# Refining an antibody against a HicA toxin

The starting design was an antibody Fv modelled against the loops and strands of a type II toxin-antitoxin system HicA family toxin from Bacteroidota. All structures and binding effects were computed, and none was measured.

Target: MFKYTANNLKKLETLLHEAGYIVRYEKGHFVSGYCVLEQKRVIVVNKYFEAESRINSLLEIMNQLPINEEELSEASRTFLAHNHLQTVKA

Starting design: VH: EVQLVQSGAEVKKPGESLKISCKGSGYTSTNFLIGWVRQMPGKGLEWMGLIASRTREIEYSPSFQGQVTISADKSITTAYLQWSSLKASDTAMYYCARTDLETNIGVESWGQGTLVTVSS VL: DIVMTQTPLSSPVTLGQPASISCRSSQSLLFVNGSYLLSWLQQRPGQPPRLLIYEASNRFSGVPDRFSGSGAGTDFTLKISRVEAEDVGVYYCMQTLQDPVTFGGGTKVEIK

Predicted starting complex, target first:
């Protein structure tokens, strides 16, 4: 069972960084969002979110992101497989 | 339906303390912000600060830092705004407002307001 | 903090005629997903504010279609296509992109 821990949050952040995304946490009245404009790959998650909410935001966004799994480290590919996480082809 | 019900109007003298409340019901999400807004007589709206439901983090607008205290009960169904020593210039209408952090609608729900009158 | 500037301060209108309110922000209200986090509030006399428009152009639930919002970047407009007696009140723009939340100074709409 996938656990909503700070360690798993860091693994998600690392995976997204390997895929070329910058994850930022900002204070405002919004959920989350991303942009891939002009090779800018930016994800914004609400800073008022705790670890579980941050993880859920990143997982939901990952379902919409182009991610090239060949660019990921073996650790990150193992993380995807072990937790049955799917990505959108780049 | 989301509802925010505030405590009743207050008439106070300078130097007295006061704690007003905002009780929410009808929430479909447990991840939200409760903010406080001041409206001085005949004036516009001023954001005072907020409390986040999940982290319990409190953020104040700079001009209100140290002037008031924002708090909530353990379950964050009731939020509070509190003064240790009221001034005549605190005379205003105070609104609470809620942001559901599961949407991008922003501040969508408002309480009915609590009128605070501070006079000698 | 993001400064919000509204014009006009007062907008007296003939019943059934249009009204237009302008809001300018000191920096772009563009959120990363392409939307603008700009809202319009209505405050009728003696009532709390209520949400009319969010994300610059989306009408909130229960808001009549005579209210419309538009704009991008730093420049936003609220239009009332045909002002009714119940539309009297003060209108505020509000940005929710960056804490603290900030408001325009308000525009009073009244029947002349």
């Amino acid at each position: 069972m996938f656990k909503y821990t700070a360690n798993n949050l860091k693994k998600l952040e690392t995976l997204l960084h390997e895929a070329g995304y910058i994850v930022r946490y900002e204070k405002g009245h919004f959920v989350s969002g991303y942009c891939v404009l002009e090779q800018k790959r930016v994800i914004v998650v609400n800073k008022y979110f705790e670890a579980e909410s941050r993880i859920n935001s990143l997982l939901e966004i990952m379902n919409q992101l182009p991610i090239n799994e060949e660019e990921l480290s073996e650790a990150s590919r193992t993380f995807l497989a072990h937790n049955h996480l799917q990505t959108v082809k780049a | 339906e989301v509802q925010l019900v505030q405590s009743g109007a207050e008439v106070k003298k300078p130097g007295e303390s006061l704690k007003i409340s905002c009780k929410g019901s009808g929430y479909t999400s447990t991840n939200f912000l409760i903010g406080w807004v001041r409206q001085m007589p005949g004036k516009g709206l001023e954001w005072m600060g907020l409390i986040a439901s999940r982290t319990r983090e409190i953020e104040y607008s700079p001009s209100f830092q140290g002037q008031v205290t924002i708090s909530a009960d353990k379950s964050i169904t009731t939020a509070y705004l509190q003064w240790s020593s009221l001034k005549a210039s605190d005379t205003a209408m105070y609104y609470c407002a809620r942001t559901d952090l599961e949407t991008n609608i922003g501040v969508e729900s408002w309480g009915q307001g609590t009128l605070v009158t501070v006079s000698s | 903090d993001i400064v919000m500037t509204q014009t006009p301060l007062s907008s007296p209108v003939t019943l059934g005629q249009p009204a237009s309110i302008s809001c300018r922000s000191s920096q772009s209200l563009l959120f990363v997903n392409g939307s603008y986090l700009l809202s319009w509030l209505q405050q009728r006399p003696g009532q709390p504010p209520r949400l009319l428009i969010y994300e610059a152009s989306n009408r909130f639930s229960g808001v009549p279609d005579r209210f419309s919002g538009s704009g991008a970047g730093t420049d936003f407009t609220l239009k009332i296509s045909r002002v009714e007696a119940e539309d009297v009140g003060v209108y505020y723009c509000m940005q929710t992109l960056q804490d603290p939340v900030t408001f325009g100074g308000g525009t009073k709409v009244e029947i002349k």

The prefixes H: and L: mark the antibody's heavy and light chains, and unprefixed residues belong to the target. Numbering is sequential along each chain.

Both chains surrounded the target's His29, with H:Thr99 and L:Asp99 supplying hydrogen bonds. Tyr48 lay against H:Leu33, H:Leu50 and H:Ala52, while Lys27 formed salt bridges with H:Glu57 and H:Glu59. CDR-H2 also reached Glu50, and CDR-L1 covered Phe30 and a patch of the strands.

## 1. L:Asn33 to Asp

The first mutant changed L:Asn33, which grazed Tyr34 from CDR-L1, to Asp. It ranked about the same, so the starting design remained the running best. The aspartate only brushed Gly33 and Tyr34, probably too peripheral a spot for its charge to matter.

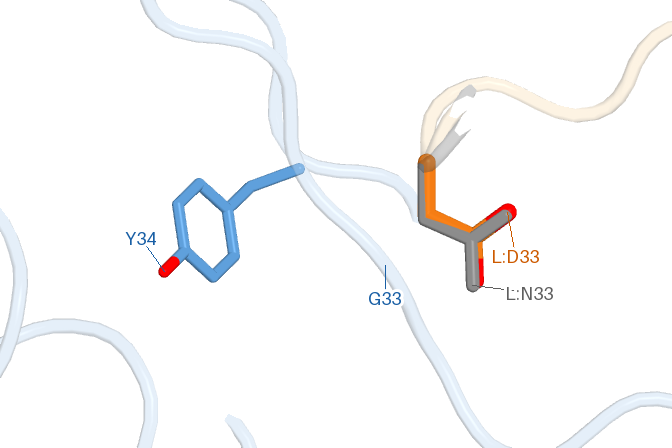
L:Asn33 to Asp beside Gly33 and Tyr34, with the old side chain gray, the new one orange and target residues blue. Only one of the repeated predictions is pictured each time, with dashes for its possible hydrogen bonds; only those that persist from model to model count as bonds in the text.

## 2. L:Asp99 to Thr

L:Asp99 in CDR-L3 hydrogen-bonded to His29, Tyr48 and the Lys27 backbone. With Thr in its place, predicted affinity was lower. Threonine kept the bonds to Lys27 and Tyr48 but lost the one to His29, along with close packing against Tyr48. A carboxylate can accept several hydrogen bonds at once, which likely suited this junction better than one hydroxyl.

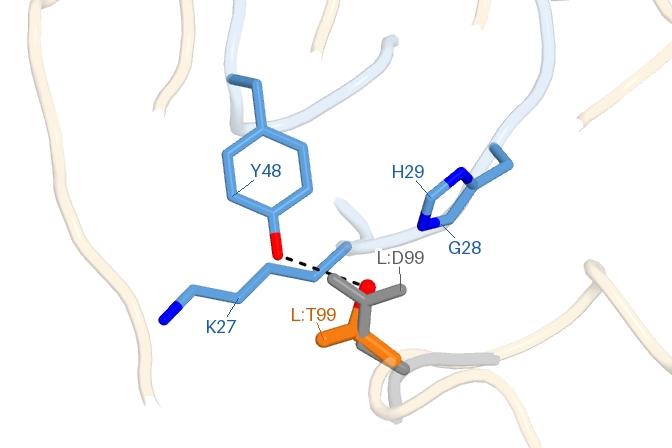
L:Asp99 to Thr among Lys27, Gly28, His29 and Tyr48.

## 3. H:Arg54 to Tyr, H:Thr55 to Val, L:Leu97 to His

Before these mutations, H:Arg54 formed a salt bridge with Glu50 and a hydrogen bond with Ser53, H:Thr55 leaned on Glu50, and L:Leu97 skimmed Lys27, Gly28 and Phe30. The mutant ranked far worse. It could not be placed reliably on the target, so no contacts explained the drop or singled out a mutation.

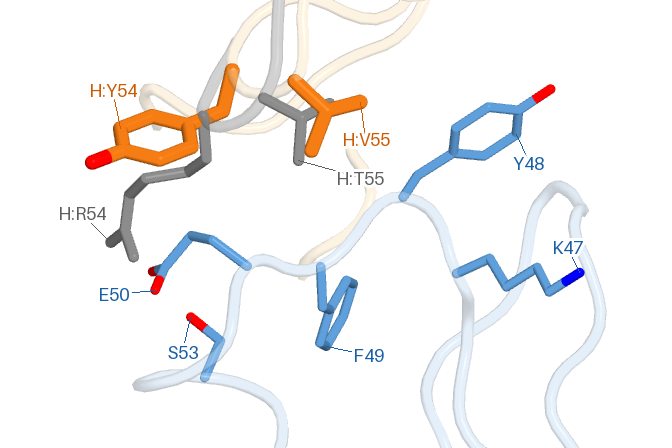
H:Arg54 to Tyr and H:Thr55 to Val near Tyr48, Glu50 and Ser53.

## 4. H:Arg54 to Gly, H:Glu102 to Tyr, L:Asn33 to Asp

H:Arg54 engaged Glu50 and Ser53, whereas H:Glu102 and L:Asn33 only grazed Val31 and Tyr34, respectively. The predicted effect of changing all three was positive, and this became the running best.

Glycine gave up the arginine's bonds, but H:Tyr102 settled against Phe49, H:Thr55 reached Tyr48, and H:Leu101 met His29 and Asn46. The added packing may have outweighed the salt bridge, though this mutant alone could not divide the credit.

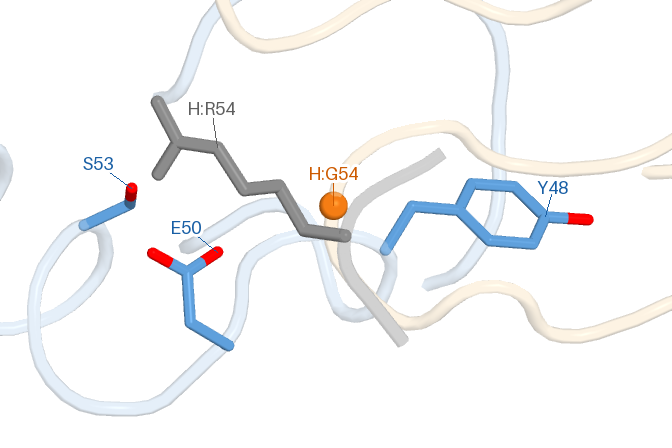
H:Arg54 to Gly near Tyr48, Glu50 and Ser53.

## 5. H:Thr55 to Ser, L:Phe31 to His, L:Gln98 to Lys

In the running best, H:Thr55 touched Tyr48 and Glu50, L:Phe31 rested on Phe30 and Val44, and L:Gln98 skimmed Lys27 and Gly28. Replacing them lowered predicted affinity.

H:Ser55 and L:His31 hydrogen-bonded to the backbones of Tyr48 and Val31, respectively, but the histidine left Val44 and neighbouring L:Val32 lost Val42. Thinner hydrophobic cover of the strands was a plausible cause, although no mutation was isolated.

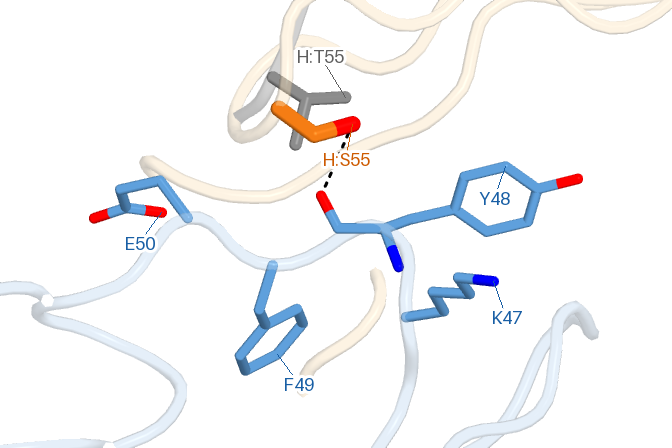
H:Thr55 to Ser beside the loop from Lys47 to Glu50.

## 6. H:Leu33 to Asn, H:Leu50 to Phe, H:Asn104 to Ile

Both leucines contacted Tyr48, and H:Leu33 also met His29. H:Asn104 lay against Phe30 and hydrogen-bonded to the Val31 backbone. The predicted effect was strongly negative, and no trustworthy binding position emerged. Altering polarity and bulk at several central contacts may have been too disruptive, but the cause stayed unresolved.

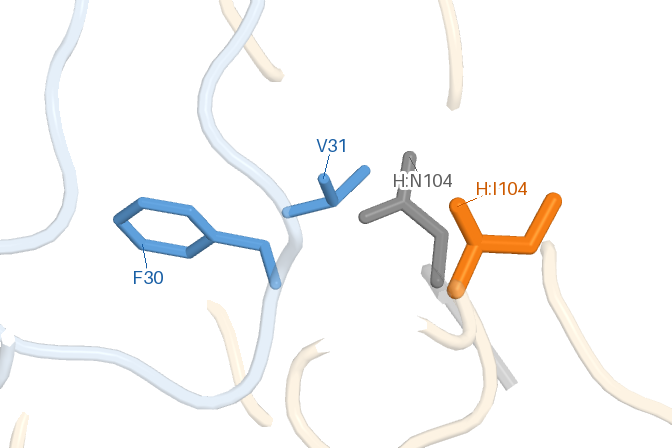
H:Asn104 to Ile near Phe30 and Val31, with the mutant laid onto the earlier design's pose.

## 7. H:Gly54 to Lys

H:Gly54, in faint contact with Tyr48 and Glu50, became Lys. This mutant ranked worse. The lysine lay against Glu50 without forming a salt bridge, while H:Thr55 lost Tyr48 and H:Leu101 lost His29 and Asn46. Those contacts had appeared in mutant 4, suggesting that a long side chain here hindered the seating of the heavy-chain loops.

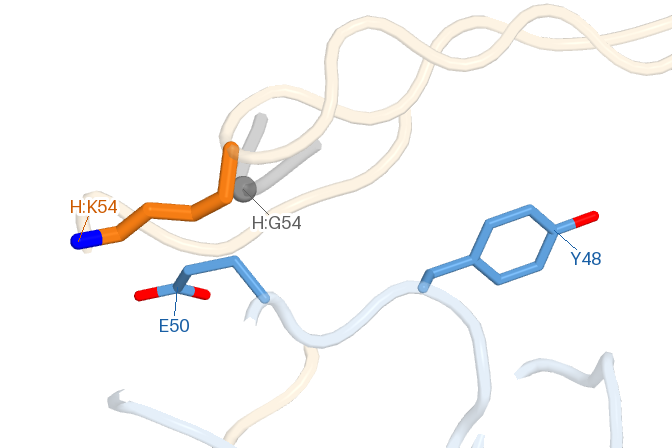
H:Gly54 to Lys near Tyr48 and Glu50.

## 8. H:Thr55 to Lys, H:Thr103 to Met, H:Asn104 to Gln

H:Thr55 sat against Tyr48 and Glu50. In CDR-H3, H:Thr103 and H:Asn104 both hydrogen-bonded to the Val31 backbone, and the asparagine also touched Phe30. Predicted affinity was much lower after the three mutations.

H:Lys55 lost Tyr48 and approached the target's own Arg54, H:Met103 made no lasting contact, and H:Gln104 kept its hydrogen bond but left Phe30. Charge repulsion and a looser CDR-H3 could both have contributed.

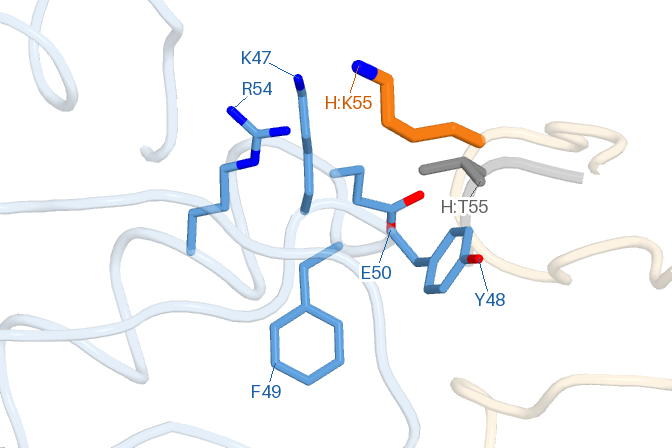
H:Thr55 to Lys near the target's Tyr48, Glu50 and Arg54.

## 9. H:Thr30 to Lys

H:Thr30 in CDR-H1 had no consistent contact with the target. The Lys mutant ranked better and was carried forward as the running best. Its long, positively charged side chain formed salt bridges with Glu50 and Glu52. Other contacts were unchanged, so the gain likely came from reaching this acidic pair without disturbing the interface.

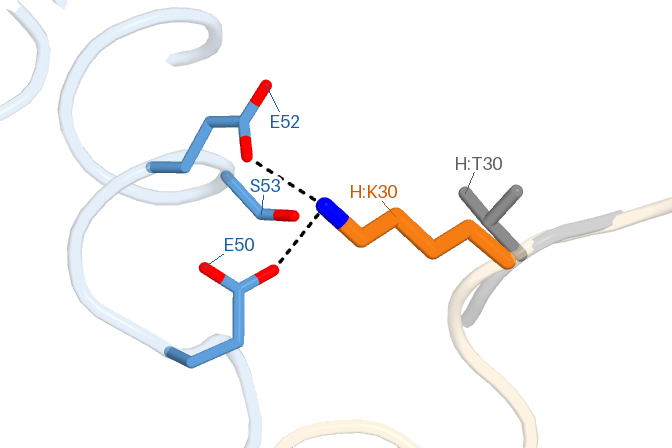
H:Thr30 to Lys near Glu50, Glu52 and Ser53.

## 10. H:Leu33 to Ala, H:Thr99 to Ser, H:Ile105 to Glu

H:Leu33 touched His29 and Tyr48, H:Thr99 hydrogen-bonded to His29, and H:Ile105 had no stable target partner. Together the mutations had a positive predicted effect, and all three entered the running best.

H:Ser99 kept the bond to His29, while H:Ala33 and H:Glu105 made no persistent contacts. H:Leu101 traded Asn46 for Tyr48, and H:Val107 left His29. Smaller side chains may have made room for H:Leu101, but the contacts did not clearly explain the gain.

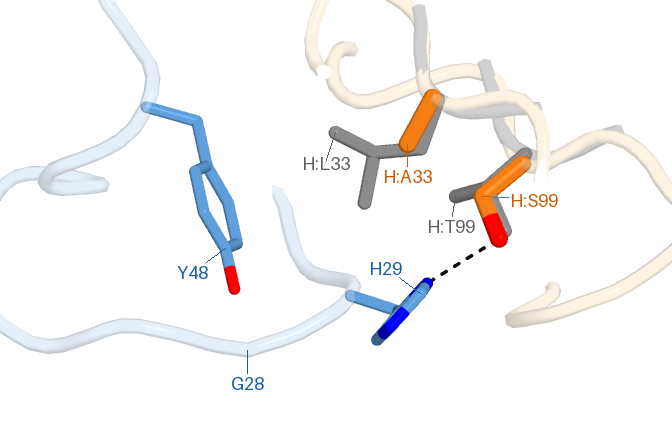
H:Leu33 to Ala and H:Thr99 to Ser near Gly28, His29 and Tyr48.

## 11. H:Gly54 to Arg, H:Thr55 to Ser, H:Thr103 to Ser

H:Gly54 grazed Tyr48 and Glu50, H:Thr55 pressed against both, and H:Thr103 shared a backbone hydrogen bond with Val31. The mutant ranked far worse.

The restored arginine bonded to Ser53 and formed salt bridges with Glu50 and Glu52, but H:Lys30 lost both of its own. H:Ser55 exchanged packing for a bond to the Tyr48 backbone, and H:Ser103 lost the Val31 bond. Competition between two basic residues for the same partners was one possible cause.

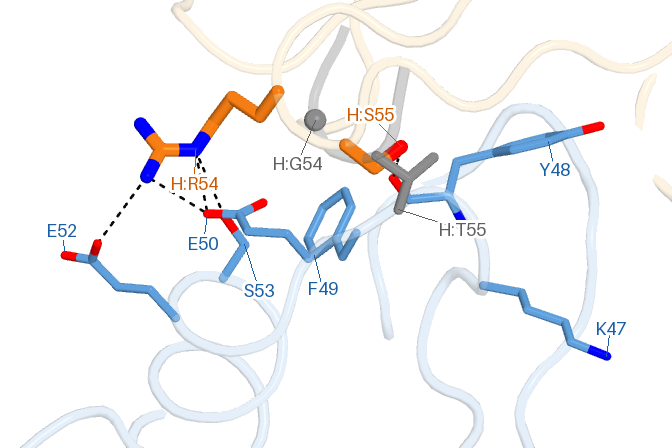
H:Gly54 to Arg and H:Thr55 to Ser near Tyr48, Glu50, Glu52 and Ser53.

## 12. H:Lys30 to Thr

H:Lys30, paired with Glu50 and Glu52, was returned to Thr. The predicted effect was negative. Both salt bridges vanished and nothing replaced them, mirroring mutant 9 and supporting the idea that these charge pairs gave the lysine its value.

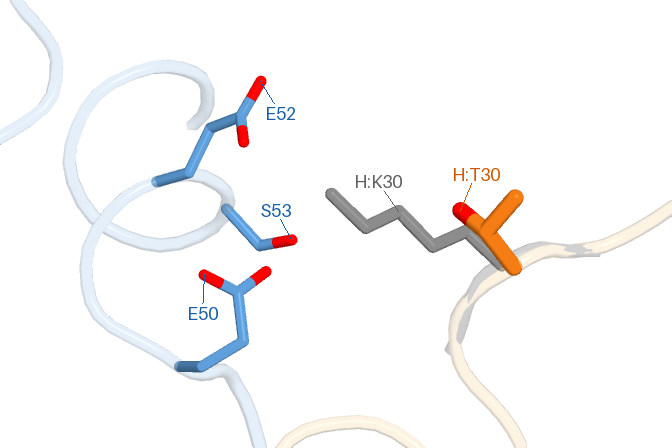
H:Lys30 to Thr near Glu50, Glu52 and Ser53.

## 13. L:Val32 to Thr

L:Val32 nestled among Gly33, Tyr34, Cys35, Val42 and Val44. Changing it to Thr, which swaps a methyl for a hydroxyl, gave much lower predicted affinity.

The threonine only brushed the target's Glu26, Leu37 and Val44. L:Phe31 also lost Val44, and H:Glu57 lost its salt bridge to Lys27. Burying a hydroxyl in this largely nonpolar patch was probably costly enough to shift the antibody.

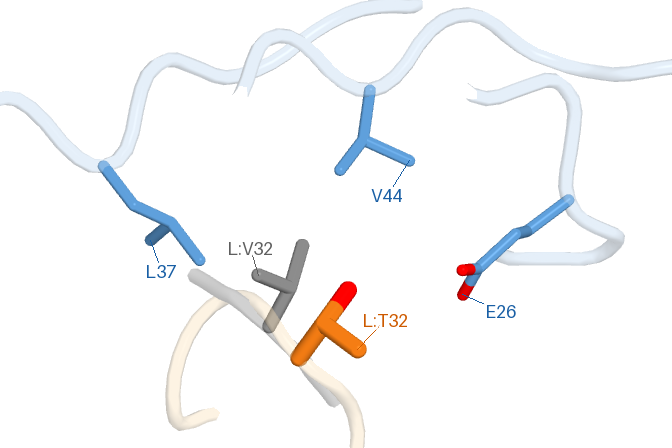
L:Val32 to Thr near the target's Glu26, Leu37 and Val44, with the old binder laid onto the new pose.

## 14. H:Gly54 to Ile

H:Gly54, at the fringe of Tyr48 and Glu50, was next changed to Ile. The mutant ranked far worse. Isoleucine lay against Glu50, H:Lys30 lost both salt bridges, and H:Thr55 left Tyr48. As with lysine and arginine, a bulky side chain here seemed to gain its own contact at the expense of more useful ones.

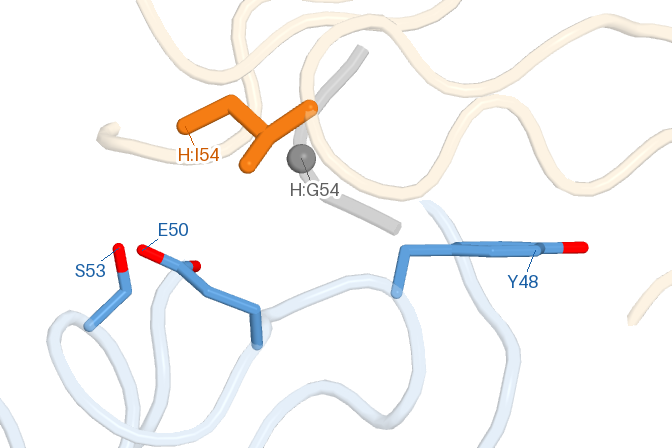
H:Gly54 to Ile near Tyr48, Glu50 and Ser53.

## 15. H:Gly106 to Ile

H:Gly106 in CDR-H3 made only glancing contact with His29. The predicted effect of Ile was strongly negative. The modelled complex was too uncertain for its contacts to be read, but the site may have lacked room for a branched side chain or needed a backbone shape that glycine allows.

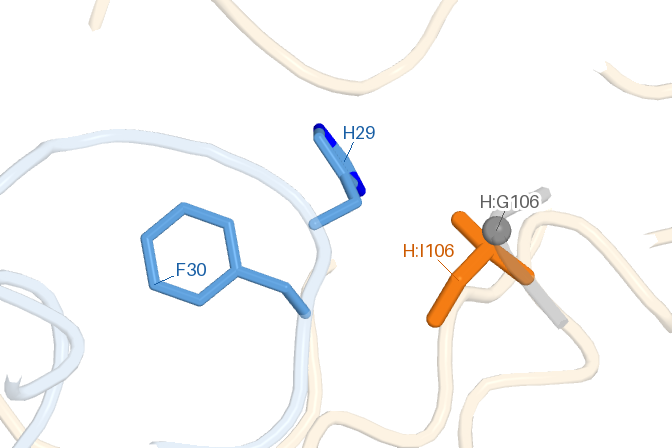
H:Gly106 to Ile near His29 and Phe30.

## 16. H:Arg56 to Gly, H:Tyr102 to Asp, H:Thr103 to Ser

H:Arg56 had no regular target contact, H:Tyr102 rested on Phe49, and H:Thr103 bonded to Val31 through its backbone. Predicted affinity was lower with all three replaced.

H:Gly56 remained unengaged and H:Ser103 kept the backbone bond, but H:Asp102 only skimmed Val31 and Phe49. At Tyr48, H:Glu57 gained contact as H:Thr55 lost it. Reduced cover of Phe49 was a likely contributor, though not separable here.

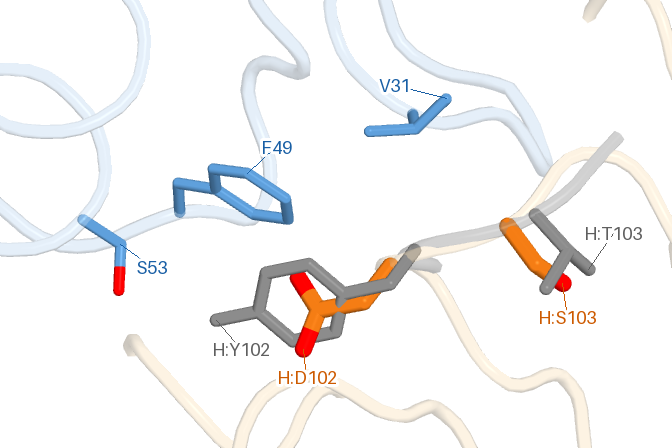
H:Tyr102 to Asp and H:Thr103 to Ser near Val31, Phe49 and Ser53.

## 17. H:Thr55 to Ser

H:Thr55, against Tyr48 and Glu50, was changed to Ser on its own. Predicted affinity was essentially unchanged, and the running best kept threonine. Serine lost Glu50 but stayed against Tyr48 and hydrogen-bonded to its backbone, apparently an even trade. This suggested that the drops in mutants 5 and 11 came mainly from their other mutations.

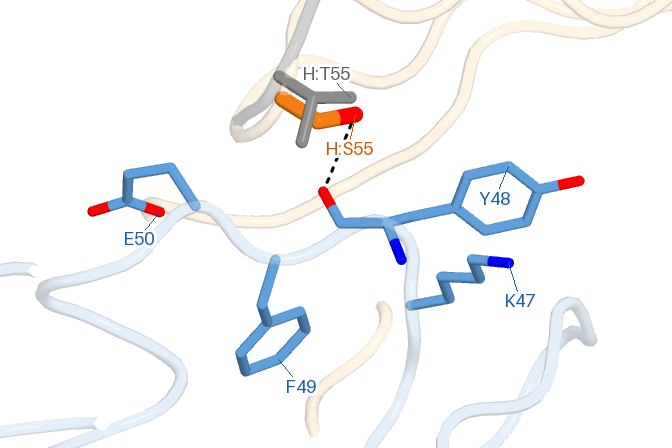
H:Thr55 to Ser beside Lys47, Tyr48, Phe49 and Glu50.

## 18. H:Tyr102 to Asp

H:Tyr102, which lay against Phe49, became Asp with no accompanying mutation. The mutant ranked worse. Aspartate made only faint contact with Val31 and Phe49, as in mutant 16. A short, charged side chain probably could not replace an aromatic ring on this hydrophobic surface, which also implied that tyrosine had helped mutant 4.

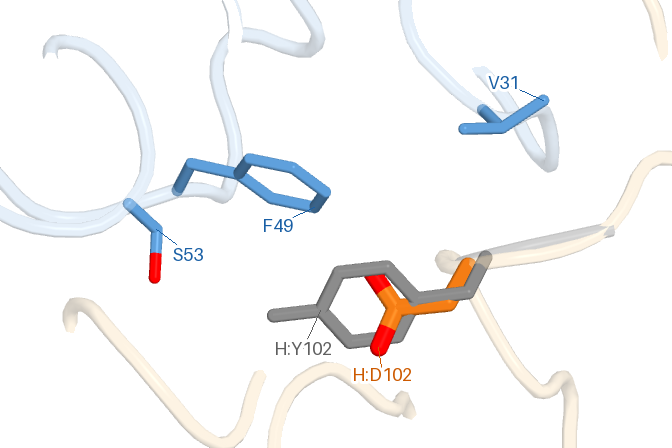
H:Tyr102 to Asp near Val31, Phe49 and Ser53.

## The final design and what the predictions favor

Mutant 10 was the overall best. It ranked far better than the start and had a confidently predicted interface. It carried H:Thr30 to Lys, H:Leu33 to Ala, H:Arg54 to Gly, H:Thr99 to Ser, H:Glu102 to Tyr, H:Ile105 to Glu and L:Asn33 to Asp.

Final design: VH: EVQLVQSGAEVKKPGESLKISCKGSGYTSKNFAIGWVRQMPGKGLEWMGLIASGTREIEYSPSFQGQVTISADKSITTAYLQWSSLKASDTAMYYCARSDLYTNEGVESWGQGTLVTVSS VL: DIVMTQTPLSSPVTLGQPASISCRSSQSLLFVDGSYLLSWLQQRPGQPPRLLIYEASNRFSGVPDRFSGSGAGTDFTLKISRVEAEDVGVYYCMQTLQDPVTFGGGTKVEIK

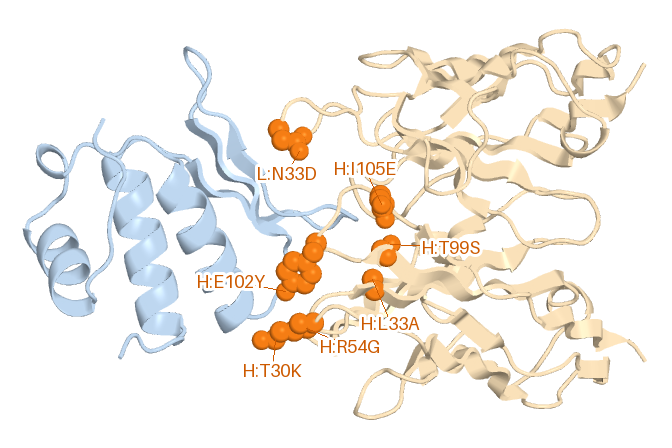
The final complex, with the target pale blue, the binder pale orange and side chains that differ from the start as orange spheres.

The predictions favor a binder that encloses His29 and Tyr48, with the carboxylate of L:Asp99 hydrogen-bonding to both. In the final model, H:Ser99 and H:Leu101 supported this centre, H:Glu57 and H:Glu59 paired with Lys27, and H:Thr103 and H:Asn104 held the Val31 backbone, though none of these was tested alone. Around the centre, the predictions favor nonpolar L:Val32 on the strands, probably helped by L:Phe31, an aromatic ring like that of H:Tyr102 against Phe49, and a long basic side chain like H:Lys30 reaching Glu50 and Glu52. Serine can stand in for H:Thr55.

They disfavor a hydroxyl in place of L:Val32, an acid facing Phe49 and, less certainly, a positive charge near the target's Arg54. They also disfavor bulk in place of H:Gly54 or H:Gly106, even though both glycines hardly contacted the target.